Researcher: The target is a DsbA family protein, and the binder is a 124-residue nanobody.

Target sequence: MNAPLTLVEYGDYQCPYCGAAYPEVKKVQKNLGPELRFVFRNFPLTNIHEHAMTAAETAEAAAVQQKFWPMHDFLYEHQAGLGDPNIALSYAKKLGLDTQKFEREIAQHTYQKRIKEDFMSGVKSGVNGTPTFYVNGVRHDGEAVAKALIEALGNSKQ

Starting nanobody: QVQLQESGGGLVQAGDSLRLSCAASGRTRGIFTMGWFRQAPGKEREFVAGIILTFGVTHYADFVKGRFTISRDNVKNTVYLQMNSLKPEDTAVYYCAAGYRLHGLDKPELYAYWGQGTQVTVSS

Here is the predicted structure of the unmutated complex.
């Protein structure tokens, strides 16, 4: 689908500011509907967020089984519980994932190279913290709230 | 509020190896980068190596690439510089630095905290 607007978020599943931005992004998606393509890229700040890497790995393990967005949403909606792997595993079972594969890949750090690639793309793009948003490729320096993001997206229309 | 303590300097012969350590203490939360700089008498402080702590991503000055390795101990808040095949021209005071920025690892002005330095002397 060739959406005219693209919003990219570099985010950390354990970051409280990303947690606060999550419902705001949902409002943006509801407001703009099919005109918006939303892209999420991992930027785990592991030096201050103990469980951020494992959460990113959990989302990627679900992604290869075509369940990235349900797991992405779950991780933010249960941000306080990220230190308990049984919560994500229980949800993976509910999603119908191959849970043996899911658990093995997380334990073996199978997707850390992919997560590093996201992280380094963010560093090269000027990401200095989370969340950082790009509106049609231009970094959004305003507030991470729905009104500001919708205005920035509207101003960037081609 | 962050204190950096270098150790491991000393006098060695050309061709020898030496490992420098930099221990960070205090309010280290939010430190994303650490680096090593050196200063020989009469010269400006120059970048040696830097590390982005999140994935241990390293950067090296061209003149030391291949001989030196920067690394970290995730448990001890310590960064190391392994220096192999040392030359007399490596003689300098080596400084550890730490910062909040993920960019410009080779730019000393972007680091917030500095150690007092450790002397490395390489004789022929």
């Amino acid at each position: 689908m060739n959406a005219p607007l693209t919003l990219v978020e570099y985010g950390d599943y354990q970051c409280p500011y990303c947690g606060a931005a999550y419902p705001e992004v949902k409002k943006v998606q509801k407001n703009l509907g099919p005109e918006l393509r939303f892209v999420f890229r991992n930027f785990p700040l592991t030096n201050i967020h103990e469980h951020a890497m494992t959460a990113a790995e959990t989302a990627e393990a679900a992604a290869v089984q075509q369940k990235f967005w349900p797991m992405h949403d779950f991780l933010y909606e249960h941000q306080a519980g990220l230190g308990d792997p049984n919560i994500a595993l229980s949800y993976a079972k509910k999603l119908g994932l191959d849970t043996q594969k899911f658990e093995r890949e997380i334990a073996q750090h199978t997707y850390q190279k992919r997560i590093k690639e996201d992280f380094m793309s963010g560093v090269k793009s000027g990401v200095n913290g989370t969340p950082t948003f790009y509106v049609n490729g231009v970094r959004h320096d305003g507030e991470a709230v729905a009104k500001a993001l919708i205005e920035a997206l509207g101003n960037s229309k081609q | 509020q962050v204190q950096l303590q270098e150790s491991g300097g000393g006098l060695v012969q050309a061709g020898d190896s030496l490992r420098l350590s930099c221990a960070a203490s205090g309010r280290t939360r939010g430190i994303f980068t650490m680096g090593w700089f050196r200063q020989a008498p009469g010269k400006e402080r120059e970048f040696v190596a830097g590390i982005i702590l999140t994935f241990g991503v390293t950067h090296y000055a061209d003149f030391v690439k291949g001989r030196f390795t920067i690394s970290r101990d995730n448990v001890k808040n310590t960064v190391y510089l392994q220096m192999n095949s040392l030359k007399p021209e490596d003689t300098a005071v080596y400084y550890c630095a730490a910062g909040y920025r993920l960019h410009g690892l080779d730019k000393p002005e972007l680091y917030a905290y500095w150690g007092q330095g450790t002397q490395v002397t390489v004789s022929s």

Where do they meet?

Modeller: The target's site combines loop residues F43 to I48 and G126 to N128 with helical residues M53, Q112, I115, K116, F119, M120 and V123. The nanobody's CDR1 loop lies by target N47, CDR2 around F119, and CDR3 by F43 and N128. Numbering runs sequentially along each chain, with no antibody scheme. All structures and binding effects here are inferred by computation, not observed.

Researcher: Binder L53 in CDR2 grazes target N47, while L102 in CDR3 rests against target F43 and N128, with a backbone hydrogen bond to the latter. Is the nanobody predicted to bind better with L53I/L102V?

Modeller: No, worse, so the starting design remains the parent, the one further substitutions are made on. The variant has no reliable placement on the target. Valine may be too short to reach F43, but either substitution could be responsible.

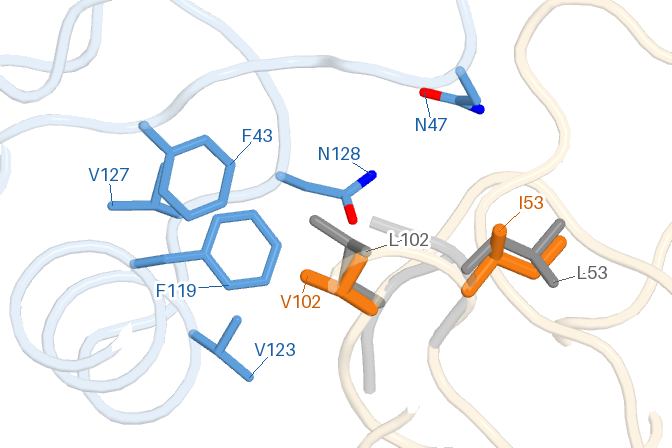
L53I/L102V near target F43, N47 and N128, with old side chains gray, new ones orange and target residues blue. The close-ups each come from a single predicted structure, whose polar contacts are dashed; the text counts only contacts that most of the models share.

Researcher: In CDR2, T54 touches target F119, and F55 nestles among target P44, M53, I115, K116 and F119. Is predicted binding diminished in the T54F/F55N variant?

Modeller: Yes, diminished, and the parent stays. The new contacts are uncertain. A small polar amide probably replaces the ring poorly in that largely hydrophobic patch, though added bulk at 54 could also matter.

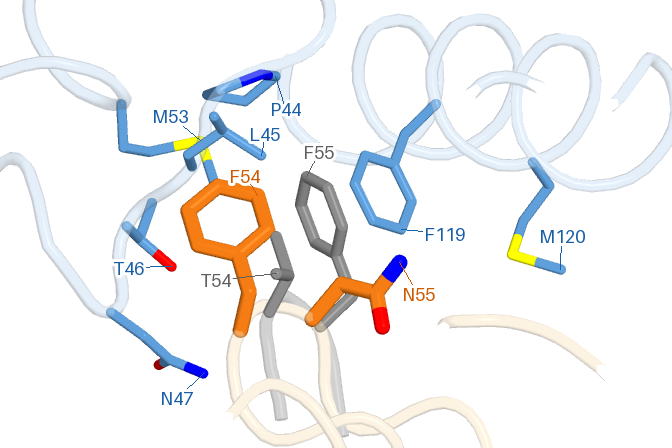
T54F/F55N laid onto the parent's pose, near target P44, M53 and F119.

Researcher: G56 in CDR2 has no consistent target contact, and R101 in CDR3 only brushes target N128. Say whether G56D/R101N raises predicted binding.

Modeller: It does, and this variant becomes the parent. Binder N101 hydrogen-bonds to target N128, while D56 still lacks a steady partner. The shorter amide plausibly pairs with N128 more readily than a long, flexible arginine, but a contribution from D56 cannot be excluded.

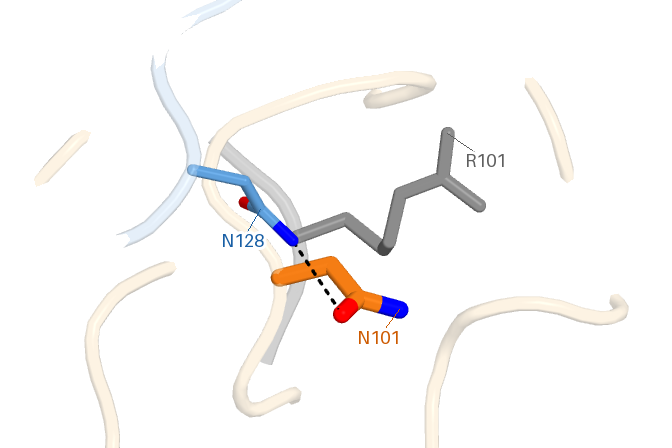
R101N beside target N128.

Researcher: G30 in CDR1 skims target N47 and I48, and binder N101 has that new bond to N128. Quick question: does G30H/N101A improve modelled binding?

Modeller: No, it is predicted to bind worse, so neither is kept. No dependable pose emerges. Alanine cannot make the side-chain hydrogen bond, which may explain the loss, although the histidine's effect is not separated from it.

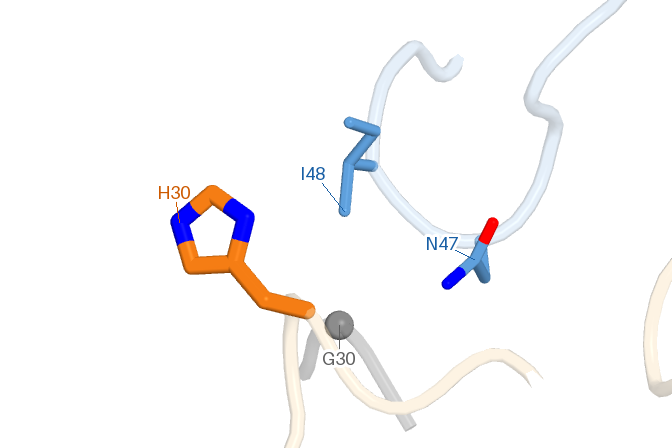
G30H beside target N47 and I48.

Researcher: I31 in CDR1 makes a backbone hydrogen bond to target N47, and binder F55 sits against target M53, I115, K116 and F119. Is it true that I31M/F55Y would leave predicted binding unaffected?

Modeller: No, it would drop sharply, and the parent stands. The variant cannot be placed with confidence. Tyrosine's hydroxyl may be costly to bury in that patch, or methionine may unsettle CDR1.

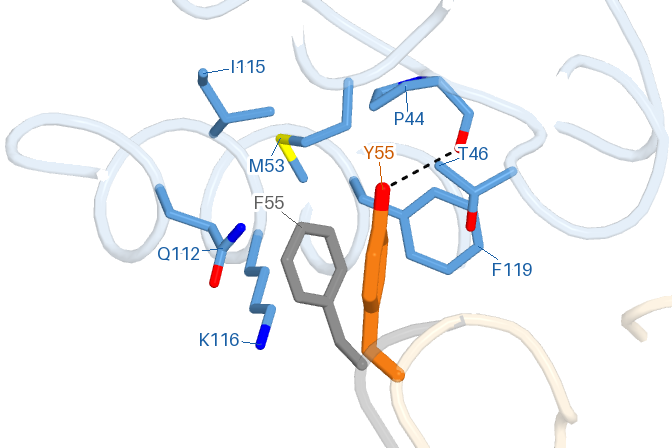
F55Y among target M53, I115, K116 and F119.

Researcher: Binder T54 leans on target F119. Is the nanobody expected to bind better with T54I alone?

Modeller: Yes, better, and I54 is carried forward. It keeps F119 and also reaches target L45. As the only substitution, it earns the credit. Isoleucine branches like threonine but swaps the hydroxyl for a larger hydrocarbon group, which probably suits the space between these hydrophobic residues.

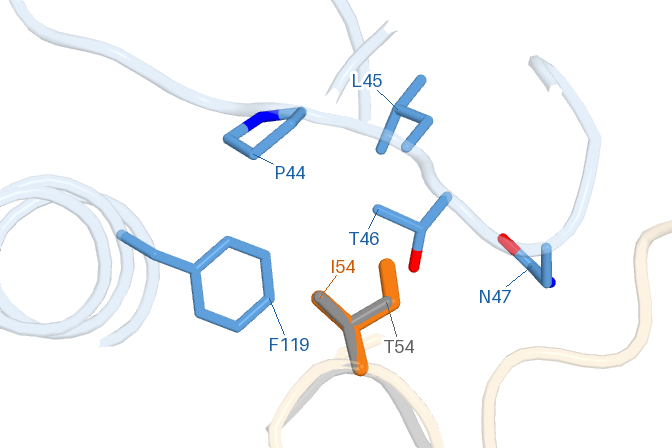
T54I with target L45 and F119.

Researcher: Binder I54 now bridges target L45 and F119, while binder L102 meets F43 and N128. Is computed binding diminished in the I54T/L102N variant?

Modeller: Yes, greatly, so the parent is retained. There is no trustworthy pose to inspect. Restoring threonine gives up the previous gain, and the size of the fall suggests that polar asparagine is also a poor substitute for leucine beside F43.

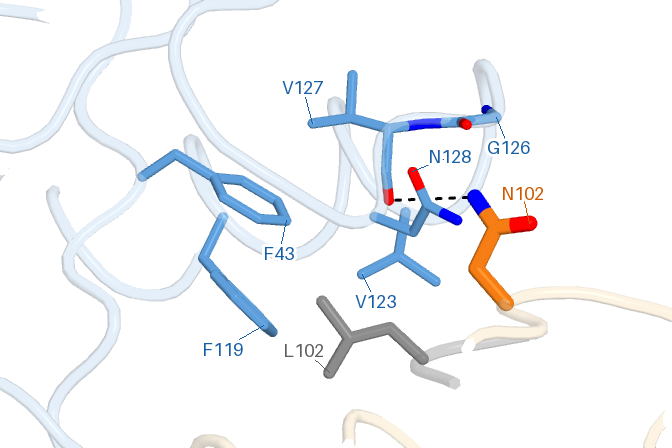
L102N near target F43, V127 and N128.

Researcher: F32 in CDR1 lies against target N47 and I48. Say whether F32Y raises modelled binding.

Modeller: It doesn't; predicted binding is flat, and F32 stays. Y32 keeps N47 but loses I48, while binder I54 picks up N47. These shifts may offset each other, so the hydroxyl seems tolerated without being useful.

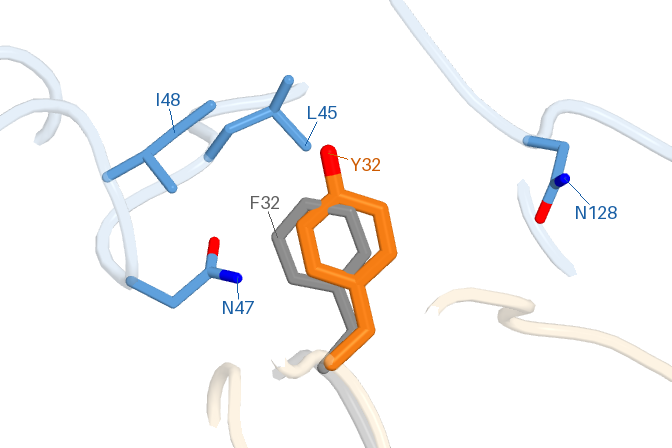
F32Y beside target L45, N47 and I48.

Researcher: Binder G30 only grazes target N47 and I48, and V57 in CDR2 touches target M120. Does G30I/V57F make for better predicted binding?

Modeller: No, it stays about the same, and the parent is unchanged. I30 remains at the fringe, whereas F57 spreads across target K116, F119 and M120. Binder R29 gains a backbone hydrogen bond to target N47, which I54 now touches too, and binder F55 trades target I115 for P44. The extra contacts bring no clear benefit.

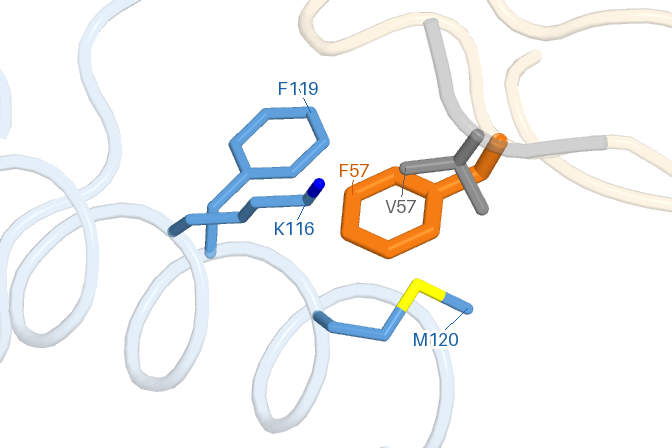
V57F with target K116, F119 and M120.

Researcher: Binder V57 rests on target M120, and binder L102 on F43 and N128. Is it true that V57Y/L102H would leave computed binding unaffected?

Modeller: No, it would fall steeply, and both are dropped. The bound arrangement is uncertain. Since a ring at 57 is tolerated in G30I/V57F, suspicion falls more on the polar histidine beside F43, although tyrosine is not cleared.

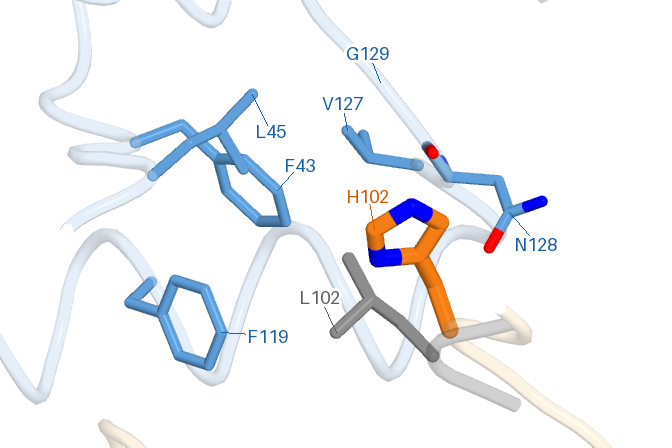
L102H laid onto the parent's pose, near target F43, L45 and N128.

Researcher: In the parent's CDR3, Y100 has no stable target contact, and H103 lies against target N128. Is the nanobody predicted to bind better with Y100R/H103N?

Modeller: Yes, better, making this the new parent. R100 just brushes target N128. N103 hydrogen-bonds to the backbone of target V123 and sits against G126. A compact amide may fit well where that helix gives way to a loop, though the gain belongs to the pair.

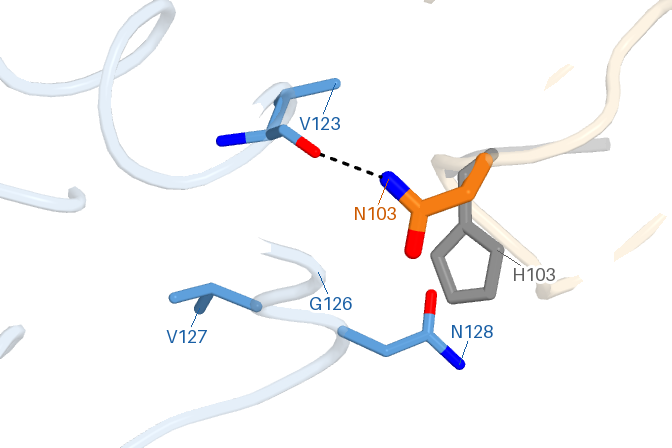
H103N with target V123, G126 and N128.

Researcher: Binder F32 now covers target L45, N47 and I48, and binder L102 retains F43 and N128. Is predicted binding diminished in the F32L/L102H variant?

Modeller: Yes, severely, so the parent stays. No convincing pose is found. Histidine at 102 again accompanies a large loss, suggesting that it cannot replace leucine's hydrophobic fit. Removing the ring at 32 may add to the cost.

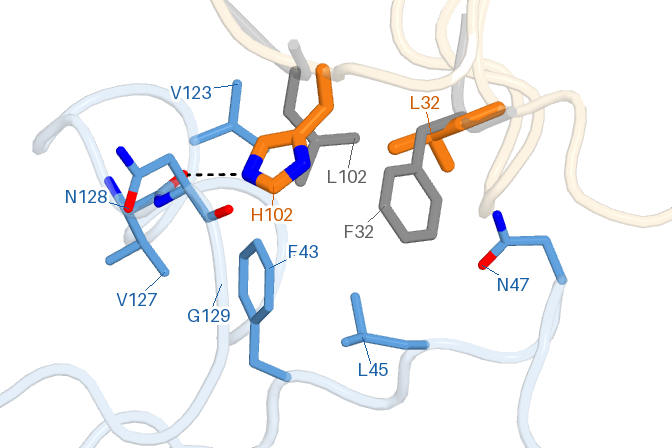
F32L/L102H near target F43, L45, N47 and N128.

Researcher: Binder I54 contacts target L45 and F119, and binder V57 contacts M120. Say whether I54S/V57Y raises expected binding.

Modeller: It doesn't; it lowers it, and neither is adopted. S54 hydrogen-bonds to target N47 and the backbone of T46, keeping F119 but losing L45. Y57 stays on M120. Binder L53 settles against N47, and binder F55 gains T46 but loses I115. The new hydrogen bonds, which must compete with water, may not repay the lost hydrophobic contact, though Y57 could share the blame.

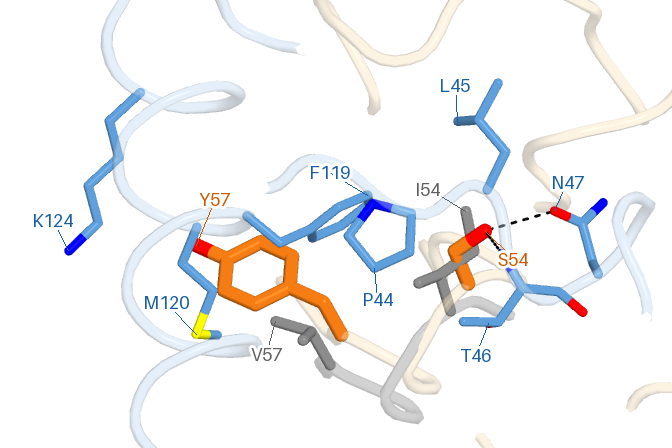
I54S/V57Y with target L45, T46, N47, F119 and M120.

Researcher: Binder F55 sits among target M53, I115, K116 and F119, with binder V57 on M120. Quick question: does F55M/V57F improve predicted binding?

Modeller: No, it is modelled as far worse, and the parent holds. M55 keeps target M53, K116 and F119 but exchanges I115 for P44. F57 touches only M120, and binder L102 gains F119. G30I/V57F shows that same exchange without a penalty, so the likelier cause is losing the broad, rigid ring at 55.

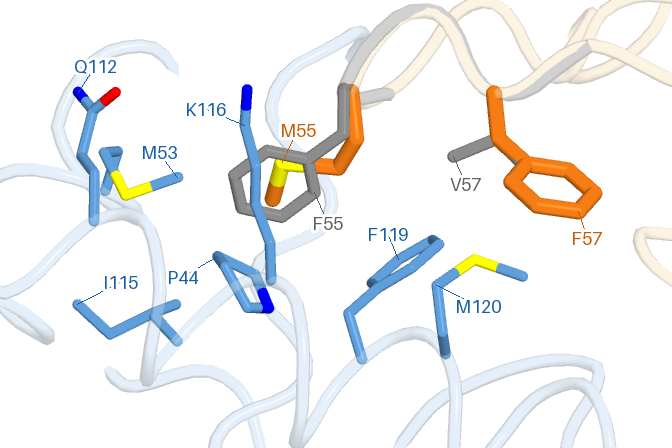
F55M/V57F among target P44, M53, I115, F119 and M120.

Researcher: Binder I54 spans target L45 and F119, and binder L102 touches F43 while its backbone bonds to N128. Is it true that I54L/L102T would leave modelled binding unaffected?

Modeller: No, it would drop a long way, so neither is kept. The new contacts cannot be read reliably. Threonine is shorter and more polar than leucine and probably serves F43 poorly, while different branching at 54 may also hurt.

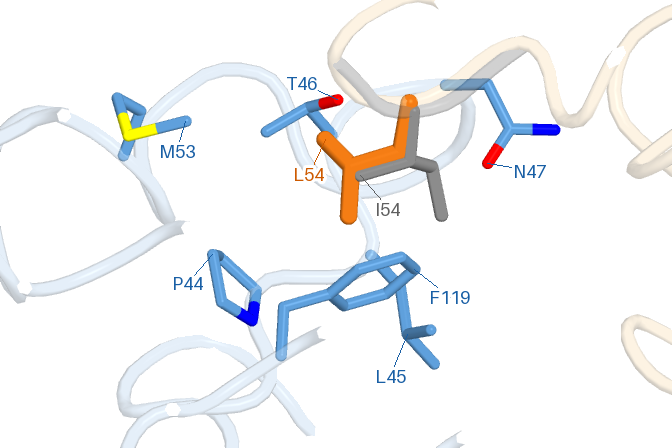
I54L laid onto the parent's pose, near target L45 and F119.

Researcher: Which design comes out best overall?

Modeller: The one carrying T54I/G56D/Y100R/R101N/H103N. It is predicted to bind far better than the start, with moderate confidence in its interface.

Final sequence: QVQLQESGGGLVQAGDSLRLSCAASGRTRGIFTMGWFRQAPGKEREFVAGIILIFDVTHYADFVKGRFTISRDNVKNTVYLQMNSLKPEDTAVYYCAAGRNLNGLDKPELYAYWGQGTQVTVSS

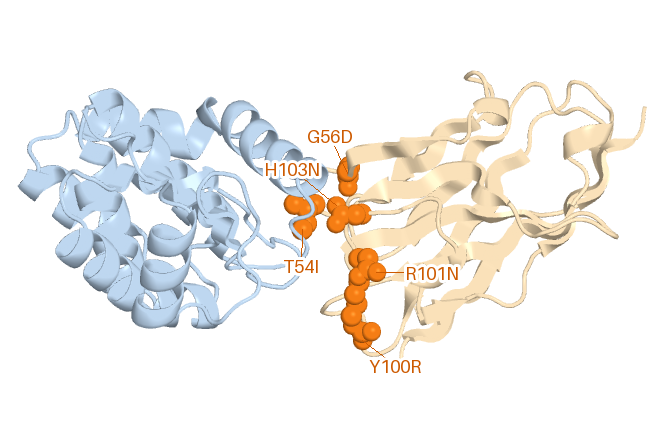
The final complex, with the target pale blue, the binder pale orange and side chains that differ from the start as orange spheres.

Researcher: What does this target want from a binder?

Modeller: The predictions favor a hydrophobic centre: binder I54 across target L45 and F119, binder F55 against M53, I115, K116 and F119, and binder L102 on F43. Only the benefit of I54 is isolated, but every variant replacing F55 or L102 fares worse.

Around that centre, they favor small amides, with binder N101 near target N128 and binder N103 bonding to the V123 backbone. Each arrives with a second substitution, and the N101 bond is not among the final design's main contacts. Binder I31 supplies a backbone bond to target N47, position 32 accepts phenylalanine or tyrosine, and valine seems sufficient at 57 against target M120.

They argue against small polar residues at 54, altering the phenyl ring at 55, and shorter or more polar side chains at 102. Extra contacts at the rim do not, by themselves, promise stronger predicted binding.